# Fitting a minibinder to an octopus gag domain protein

One arginine stood out on the target, a retrotransposon gag domain-containing protein from Octopus: it paired with three acidic side chains of the starting binder while two hydrophobic ones leaned against it.

Target sequence: MRESEIASPVAVQMNLDLTMNLDADDVVETFKKFKQKIPERFNCRRKVSYILLWMGEKGLDLFNSWDMSESDFSNPDTLLEKCERYQEPRSNHRIHRYEFQGLKQDPQETINNFLSRLKNVAEKCRFKDKDERIVDQLIWGCAHKEVQKSLIGKDALQLIEAVDTARVFEAITKQMTSPFKQKQ

Starting minibinder, 68 residues: SEERLETFEEDFEDLQEFTELFLRQYRRIRRRSGSSGASSPRARRLLRSFLRVFDFLFEDMLDEFLSQ

Backbone model:
């Protein structure tokens, strides 16, 4: 057991055994369960303090490490937000954003499969405007230059419009690469 | 007032319950660190952190009880 590791890996640190049952649940789920048990008459500072104590060694370590301010005691939901940030895998969203920017449609990949890959990675990126970023990457990564030309100049492009356009060009391209079907 | 005293007593009983939970954890950590009588750094840090939160809670309860 590494003392220096207690404050960093959130998932490992949730196995505290005296004040809270942390067997299968993350900090957020555990927080919500205990919050429901706290007497409603308690003010926010008292509620936050009991939550920290109930989290046990982990909660007390977090309390000391956060140098908590009065705003941190103003609402138990503020504490939940801090716990969510602490539990979140470190630096993963920056790595996922880099991964997202590199996604390109494979030569034999359908637009639907490409879109699914874009959506899956984007869920981990914490984009403020997720659909807009997906549209941008759909255009940049699309295997068909004609799709890029058709879409790059549009200012208020919605995701469904971009996908529908790409699907149409995909279907046309497949028909044109089969000259036996195009004999008029 | 009688209502304020009753609330303070209930709140103090809740704090006592959490103190008992902490003491169980504290004693477990002390035993893991050895039986030499010297307090471990981990146990000392845990105790200091608990006392800080306890002071916050107790001061809040007193302020509420003493408020006009």
């Amino acid at each position: 057991m590494r003392e220096s590791e207690i404050a960093s890996p959130v998932a490992v640190q949730m196995n505290l055994d005296l004040t809270m049952n942390l067997d299968a649940d993350d900090v957020v789920e555990t927080f919500k369960k205990f919050k429901q048990k706290i007497p409603e008459r308690f003010n926010c500072r008292r509620k936050v303090s009991y939550i920290l104590l109930w989290m046990g060694e982990k909660g007390l370590d977090l309390f000391n490490s956060w140098d908590m301010s009065e705003s941190d005691f103003s609402n138990p939901d503020t504490l939940l937000e801090k716990c969510e940030r602490y539990q979140e895998p470190r630096s993963n969203h920056r790595i996922h954003r880099y991964e997202f920017q590199g996604l390109k449609q494979d030569p034999q990949e359908t637009i639907n499969n490409f879109l699914s890959r874009l959506k899956n990675v984007a869920e981990k990126c914490r984009f403020k405007d997720k659909d807009e970023r997906i549209v941008d990457q759909l255009i940049w990564g699309c295997a068909h230059k004609e799709v890029q030309k058709s879409l790059i100049g549009k200012d208020a492009l919605q995701l469904i419009e971009a996908v529908d356009t790409a699907r149409v060009f995909e279907a046309i391209t497949k028909q044109m690469t089969s000259p036996f079907k195009q004999k008029q | 007032s009688e209502e304020r005293l009753e609330t303070f007593e209930e709140d103090f009983e809740d704090l006592q319950e959490f103190t008992e939970l902490f003491l169980r954890q504290y004693r477990r950590i002390r035993r893991r660190s050895g039986s030499s009588g010297a307090s471990s750094p981990r146990a000392r840090r845990l105790l200091r952190s608990f006392l800080r939160v306890f002071d916050f809670l107790f001061e809040d309860m007193l302020d509420e009880f003493l408020s006009q």

That residue, target Arg46, shared a helix with Ser49, Tyr50 and Leu53, and the binder met this surface with two helices. All structures and outcomes here were predicted, not measured, and real binding may differ. Each mutant was made from, and compared with, the best design so far, called the incumbent.

1. Glu59Arg/Asp60Ser scored above the starting design and became the incumbent. Binder Glu59 had lacked a steady partner, whereas Arg59 formed a salt bridge with target Glu70. Binder Ser60 gave up the aspartate's bridge to target Arg46, but kept the hydrogen bond to Asn43 and rested against Arg45 and Arg46. The new charge pair may have outweighed the lost one.

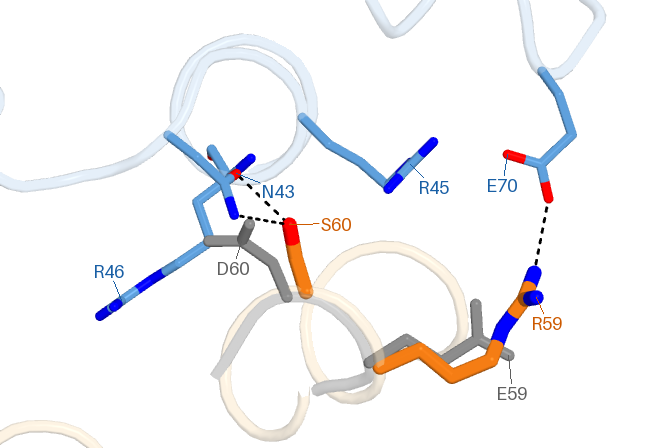
Asp60Ser and Glu59Arg near target Asn43, Arg45, Arg46 and Glu70, with the old binder laid onto the new pose (old side chains gray, new ones orange, target residues blue). These views use one predicted model apiece and draw its polar contacts as dashes; the text goes by what most predictions agree on, which may be fewer bonds.

2. Leu21Met/Ser49Val was a poorer predicted binder and could not be placed reliably. Binder Leu21 had made no lasting contact, but Ser49 had touched target Leu60 and hydrogen-bonded to Asn64. Valine lacks the hydroxyl and adds a branch, which may have crowded that spot.

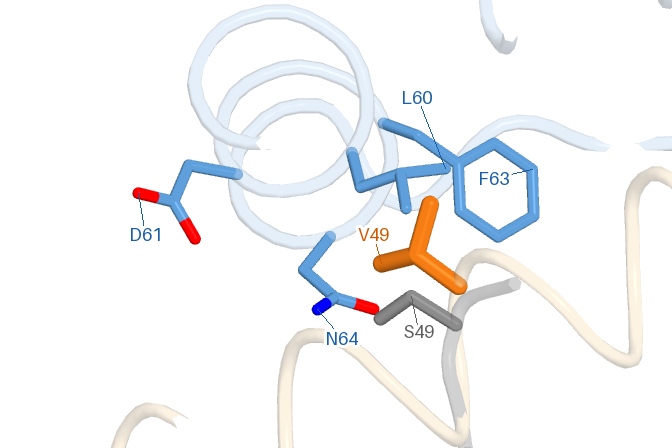
Ser49Val, overlaid on the earlier pose, beside target Leu60, Phe63 and Asn64.

3. Phe22Tyr/Leu46Met scored below the incumbent. Binder Phe22 and Leu46 had both covered target Leu60, with Leu46 also reaching Glu57. An added hydroxyl or a more flexible chain might disturb that cluster, though the mutant's pose was too uncertain to tell.

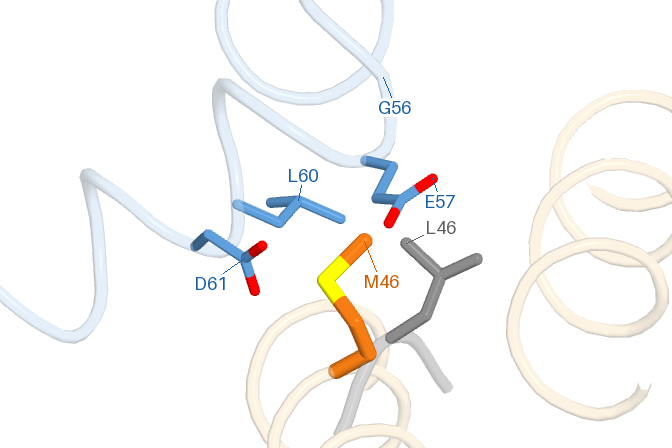
Leu46Met near target Glu57, Leu60 and Asp61.

4. Gln25Thr/Leu57Glu was a far poorer predicted binder, with no dependable pose. Binder Gln25 had no regular partner, while Leu57 had nestled among target Arg46, Ser49 and Tyr50. Burying a carboxylate there probably cost more than the nearby arginine could repay.

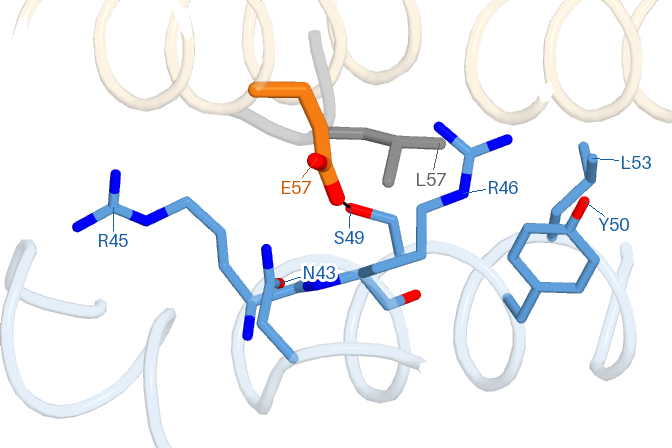
Leu57Glu among target Arg46, Ser49 and Tyr50.

5. Glu13Gln/Phe18Thr scored far above the incumbent, and both edits were carried forward. Binder position 13 made no steady contact in either form. Also on the first helix, Phe18 had spanned target Met14, Tyr50, Leu53 and Trp54; Thr18 touched only Leu53, and binder Leu21 now met target Asn15. The smaller side chain may have let the helix settle, but the contacts do not readily explain so large a gain.

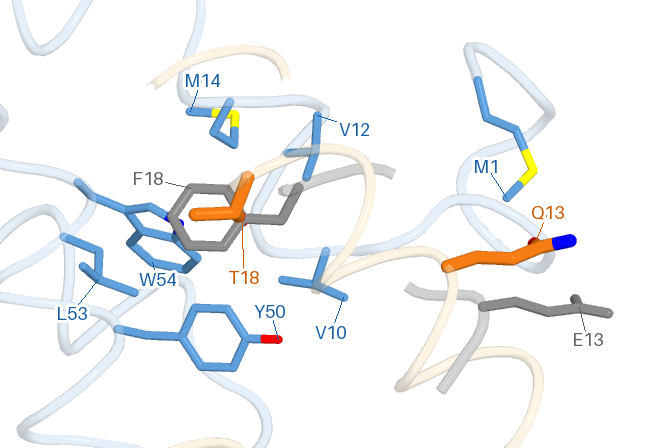
Phe18Thr and Glu13Gln with target Met14, Tyr50, Leu53 and Trp54.

6. Glu17Met/Met61His scored far below the new incumbent. Binder position 17 traded a glancing contact with target Pro9 for others with Ser4 and Ala11. Binder His61 stayed against target Arg46 and added hydrogen bonds to it and Tyr50, while binder Phe56 lost target Phe63. The new bonds may not have paid for stripping water from polar groups.

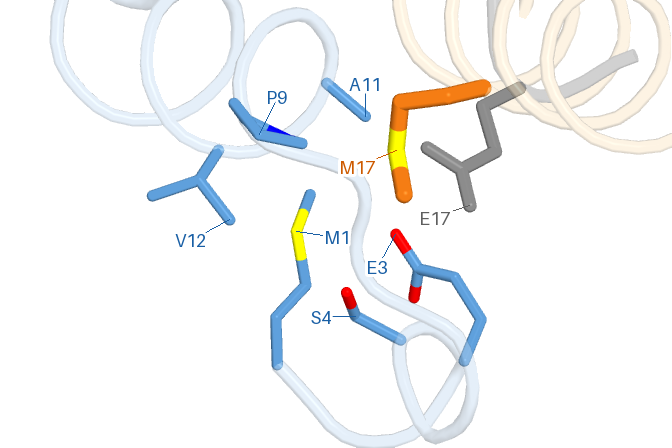
Glu17Met near target Ser4, Pro9 and Ala11.

7. Phe50Leu/Asp63Glu made a much poorer predicted binder. Binder Glu63 turned a faint contact with target Arg45 into a salt bridge. However, binder position 50 moved from target Leu53 to Leu60, and the binder's Thr18 lost Leu53 while its Phe22 and Leu46 lost Leu60. The phenylalanine ring plausibly held this hydrophobic core in order.

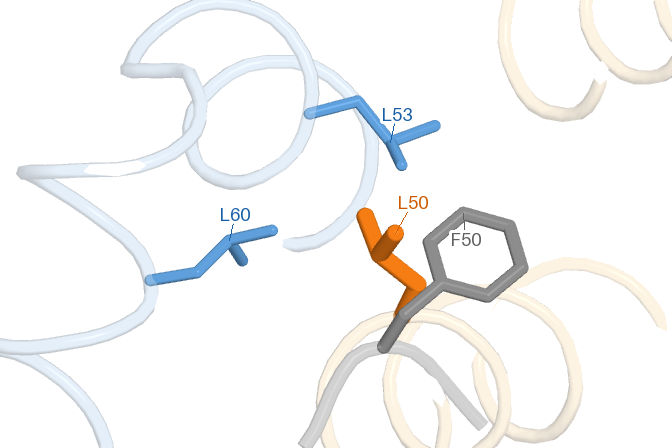
Phe50Leu with target Leu53 and Leu60.

8. With Asp11Gln/Asp14Glu, the design scored below the incumbent. Binder Asp11 had bridged to target Arg41 and Arg46 and touched Phe42; neutral Gln11 held none of them. Binder Glu14 took over both bridges, but the pose shifted, drawing binder Phe22 from target Leu60 to Ser49 and Tyr50. Moving the charge one helical turn seems to have pulled the packing along.

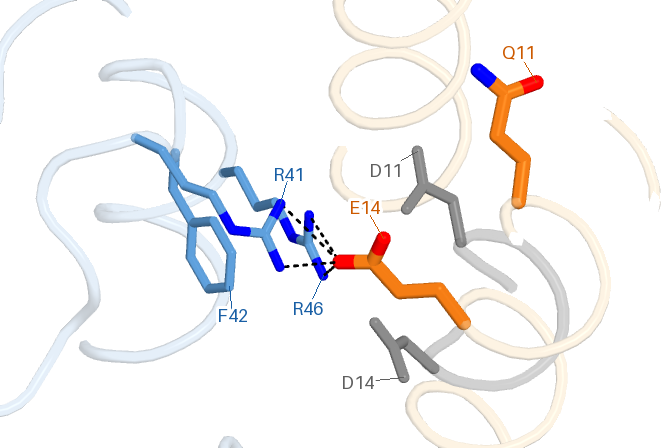
Asp14Glu and Asp11Gln near target Arg41, Phe42 and Arg46, with the old binder laid onto the new pose.

9. Glu17Asp/Phe56Leu was a poorer predicted binder. Binder position 17 lost only its brush with target Pro9. Binder Phe56 had reached target Phe63, Glu70 and Phe73, whereas Leu56 kept just Phe73, suggesting that leucine's shape covered this patch less well.

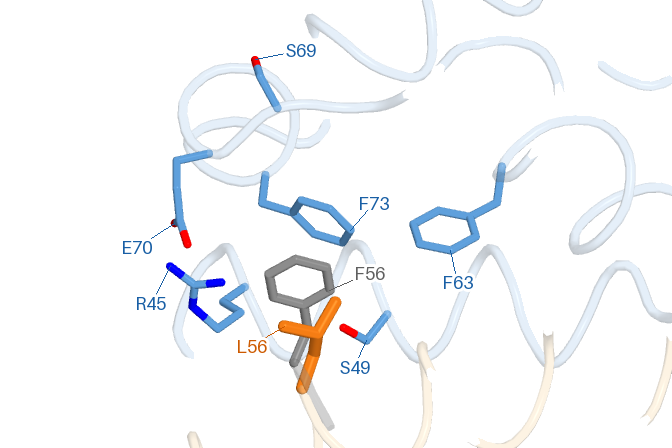
Phe56Leu beside target Phe63, Glu70 and Phe73.

10. Asp11His/Arg24Trp scored far below the incumbent and gave no trustworthy pose. Binder Arg24 had not steadily engaged the target, while histidine removed the negative charge facing target Arg41 and Arg46. That loss is a likely cause, although the bulky tryptophan may have contributed.

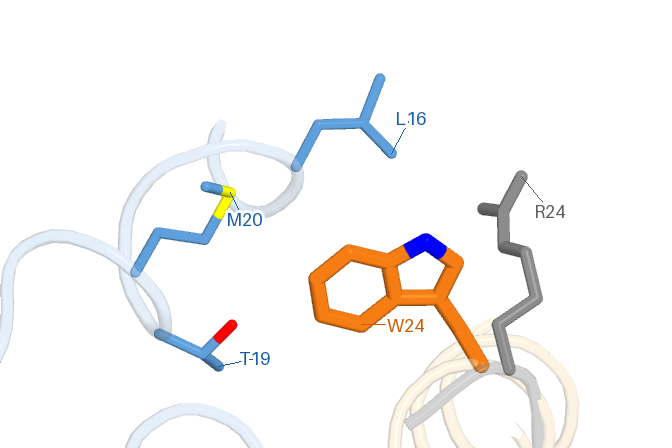
Arg24Trp, overlaid on the earlier pose, near target Leu16, Thr19 and Met20.

11. The Ile29Leu/Met61Ile mutant was a poorer predicted binder. Binder position 29 lost its light touch on target Glu57, and binder Val53 left target Leu60. Binder Ile61 only grazed target Arg46, perhaps because a short, branched side chain cannot lie along an arginine as methionine did.

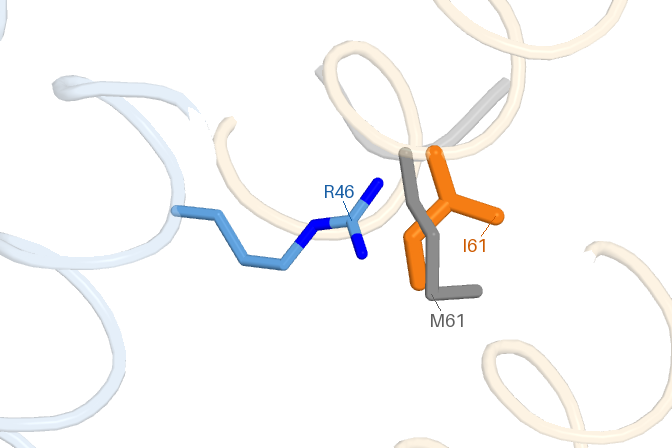
Met61Ile beside target Arg46.

12. Asp14Asn/Arg42Gln scored far below the incumbent. Binder position 14, previously marginal, gained a hydrogen bond to target Ser8 and closer contact with Val10. Binder Gln42, however, could not keep the arginine's salt bridge to target Glu57, and the binder's Phe56, Ser60 and Met61 each lost a contact. Removing that charge may have loosened the whole second helix.

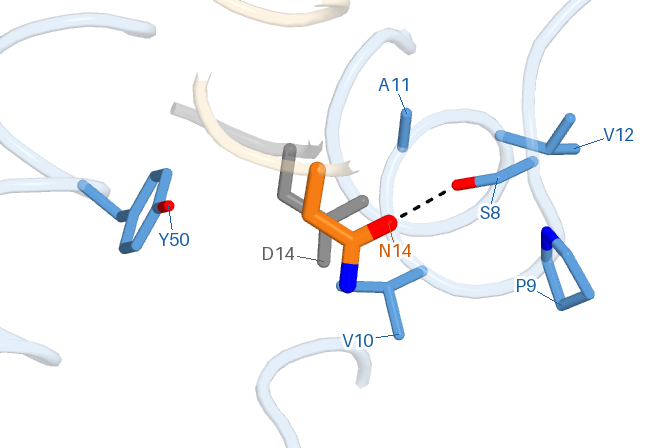
Asp14Asn near target Ser8, Val10 and Tyr50.

13. Glu17Trp/Leu21Val gave a far poorer predicted binder. Binder Trp17 settled against target Ala11, but Val21 merely skimmed target Leu16 where leucine had rested on Asn15. Binder Phe56 also lost target Phe63. These modest changes leave the size of the drop unexplained.

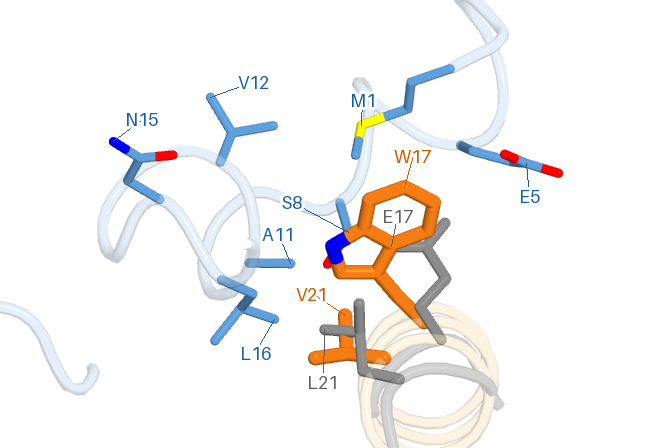
Glu17Trp and Leu21Val near target Ala11, Asn15 and Leu16.

14. Leu57Ile/Ser60Asp scored far below the incumbent. Binder Asp60 regained its salt bridge to target Arg46, yet the pose shifted, and the binder's Ile57 and Met61 both came away from that arginine. Ile57 still touched target Ser49 and Tyr50. Hydrophobic cover on Arg46 may matter more than another charge, though either edit could have been responsible.

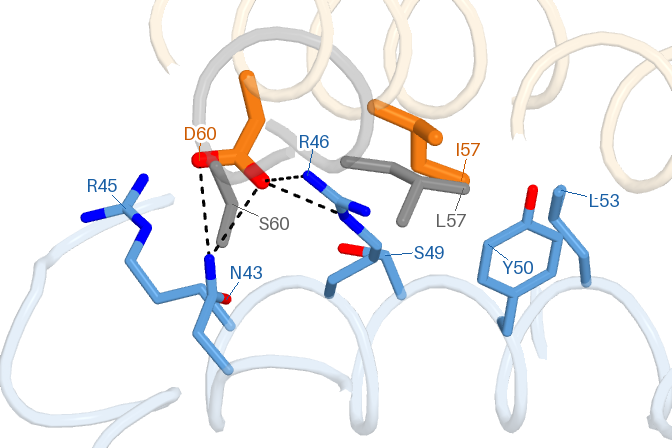
Leu57Ile and Ser60Asp with target Asn43, Arg46, Ser49 and Tyr50.

15. Ser49Ala/Phe56Ile was a better predicted binder and took over as the incumbent. Binder Ala49 kept target Leu60 and added Phe63, while Ile56 exchanged target Phe63 for Arg45 and retained Glu70 and Phe73. The binder's Arg42, Arg52 and Val53 gained target Asp61, the Met68 backbone and Phe73, respectively, although its Leu21 and Val53 left target Asn15 and Leu60. Smaller side chains may have seated the second helix more snugly.

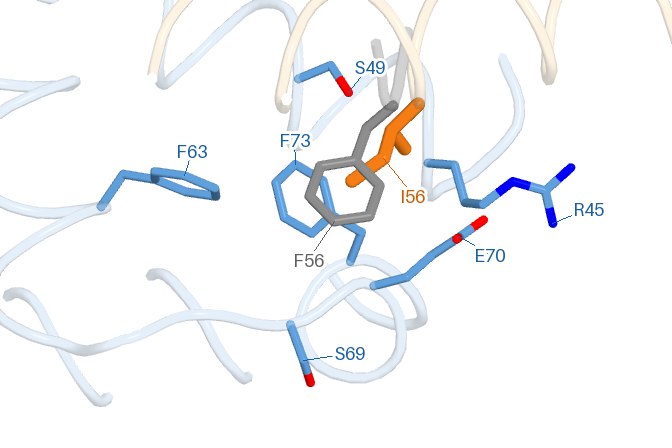
Phe56Ile among target Arg45, Phe63, Glu70 and Phe73.

16. Gln13Phe/Val53Asn scored far below that design. Binder Phe13 hardly reached the target. Binder Asn53 hydrogen-bonded to target Ser49 but gave up valine's contacts with Phe63 and Phe73, and in the shifted pose binder Phe22 and Leu46 left target Leu60. A polar amide probably suited this oily center badly.

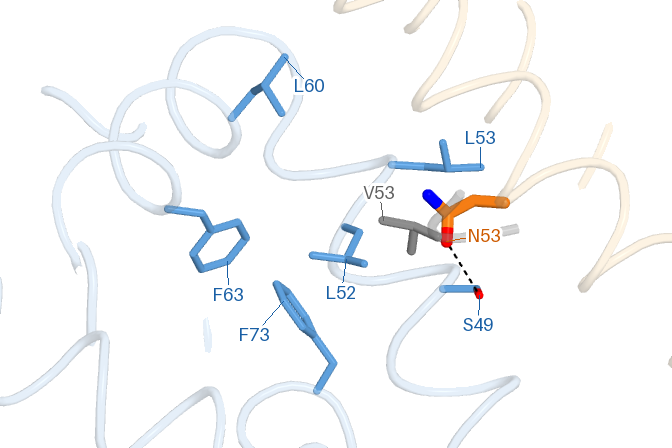
Val53Asn among target Ser49, Leu53, Phe63 and Phe73.

17. Thr18Val/Ala49Pro was a poorer predicted binder. Binder Val18 kept target Tyr50 but lost Leu53, and binder Asp11 slipped off target Phe42. Binder Pro49 added target Asn64 to alanine's contacts, but proline lacks the backbone amide hydrogen that a helix relies on and may have strained it.

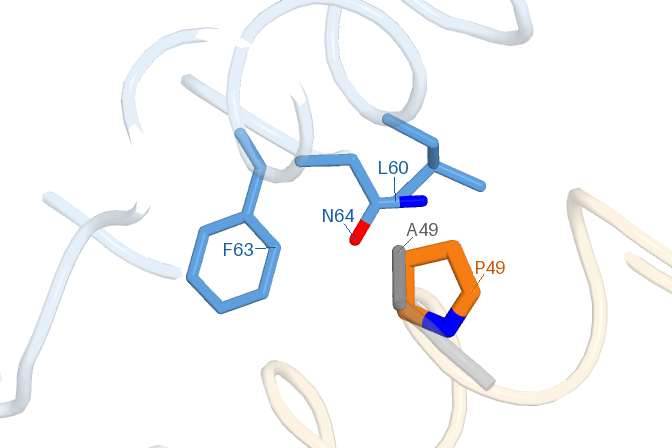
Ala49Pro beside target Leu60, Phe63 and Asn64.

The best design overall was mutant 15, which carried Glu13Gln/Phe18Thr/Ser49Ala/Phe56Ile/Glu59Arg/Asp60Ser. It scored far above the start, and its interface was predicted with confidence.

Final sequence: SEERLETFEEDFQDLQETTELFLRQYRRIRRRSGSSGASSPRARRLLRAFLRVFDILFRSMLDEFLSQ

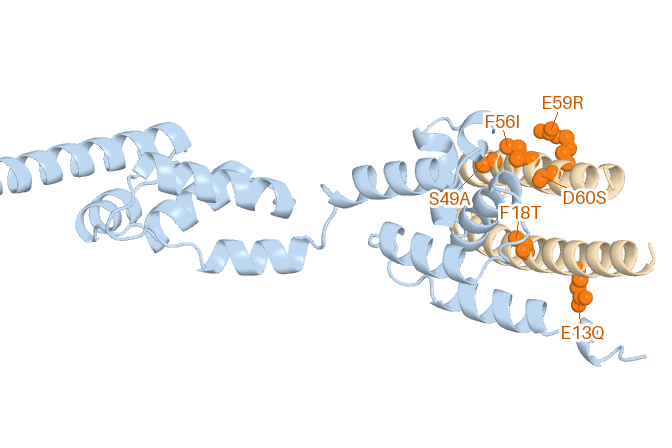
The final complex, with the target pale blue, the binder pale orange and the side chains that differ from the start as orange spheres.

Because edits came in pairs, what this target wants at any one position remains an inference. The predictions favored a hydrophobic center, with binder Phe22, Leu46, Phe50, Val53 and Leu57 covering target Tyr50, Leu53, Leu60, Phe63 and Phe73. Around it they favored modest size: threonine at binder position 18, alanine at 49 and isoleucine at 56.

At the edges, the predictions favored complementary charges. Binder Asp11 faced target Arg41 and Arg46, and the binder's Glu64, Met61 and small Ser60 also lay against Arg46. Binder Arg32 and Arg42 met target Glu57, Arg42 also reached target Asp61, and binder Arg59 paired with target Glu70.

They disfavored mutants that put polar groups at binder positions 53 or 57, removed the charge at 11 or 42, shrank Phe50, replaced Met61, or placed valine or proline at 49. An extra hydrogen bond or salt bridge repeatedly failed to improve predicted binding when packing was lost elsewhere.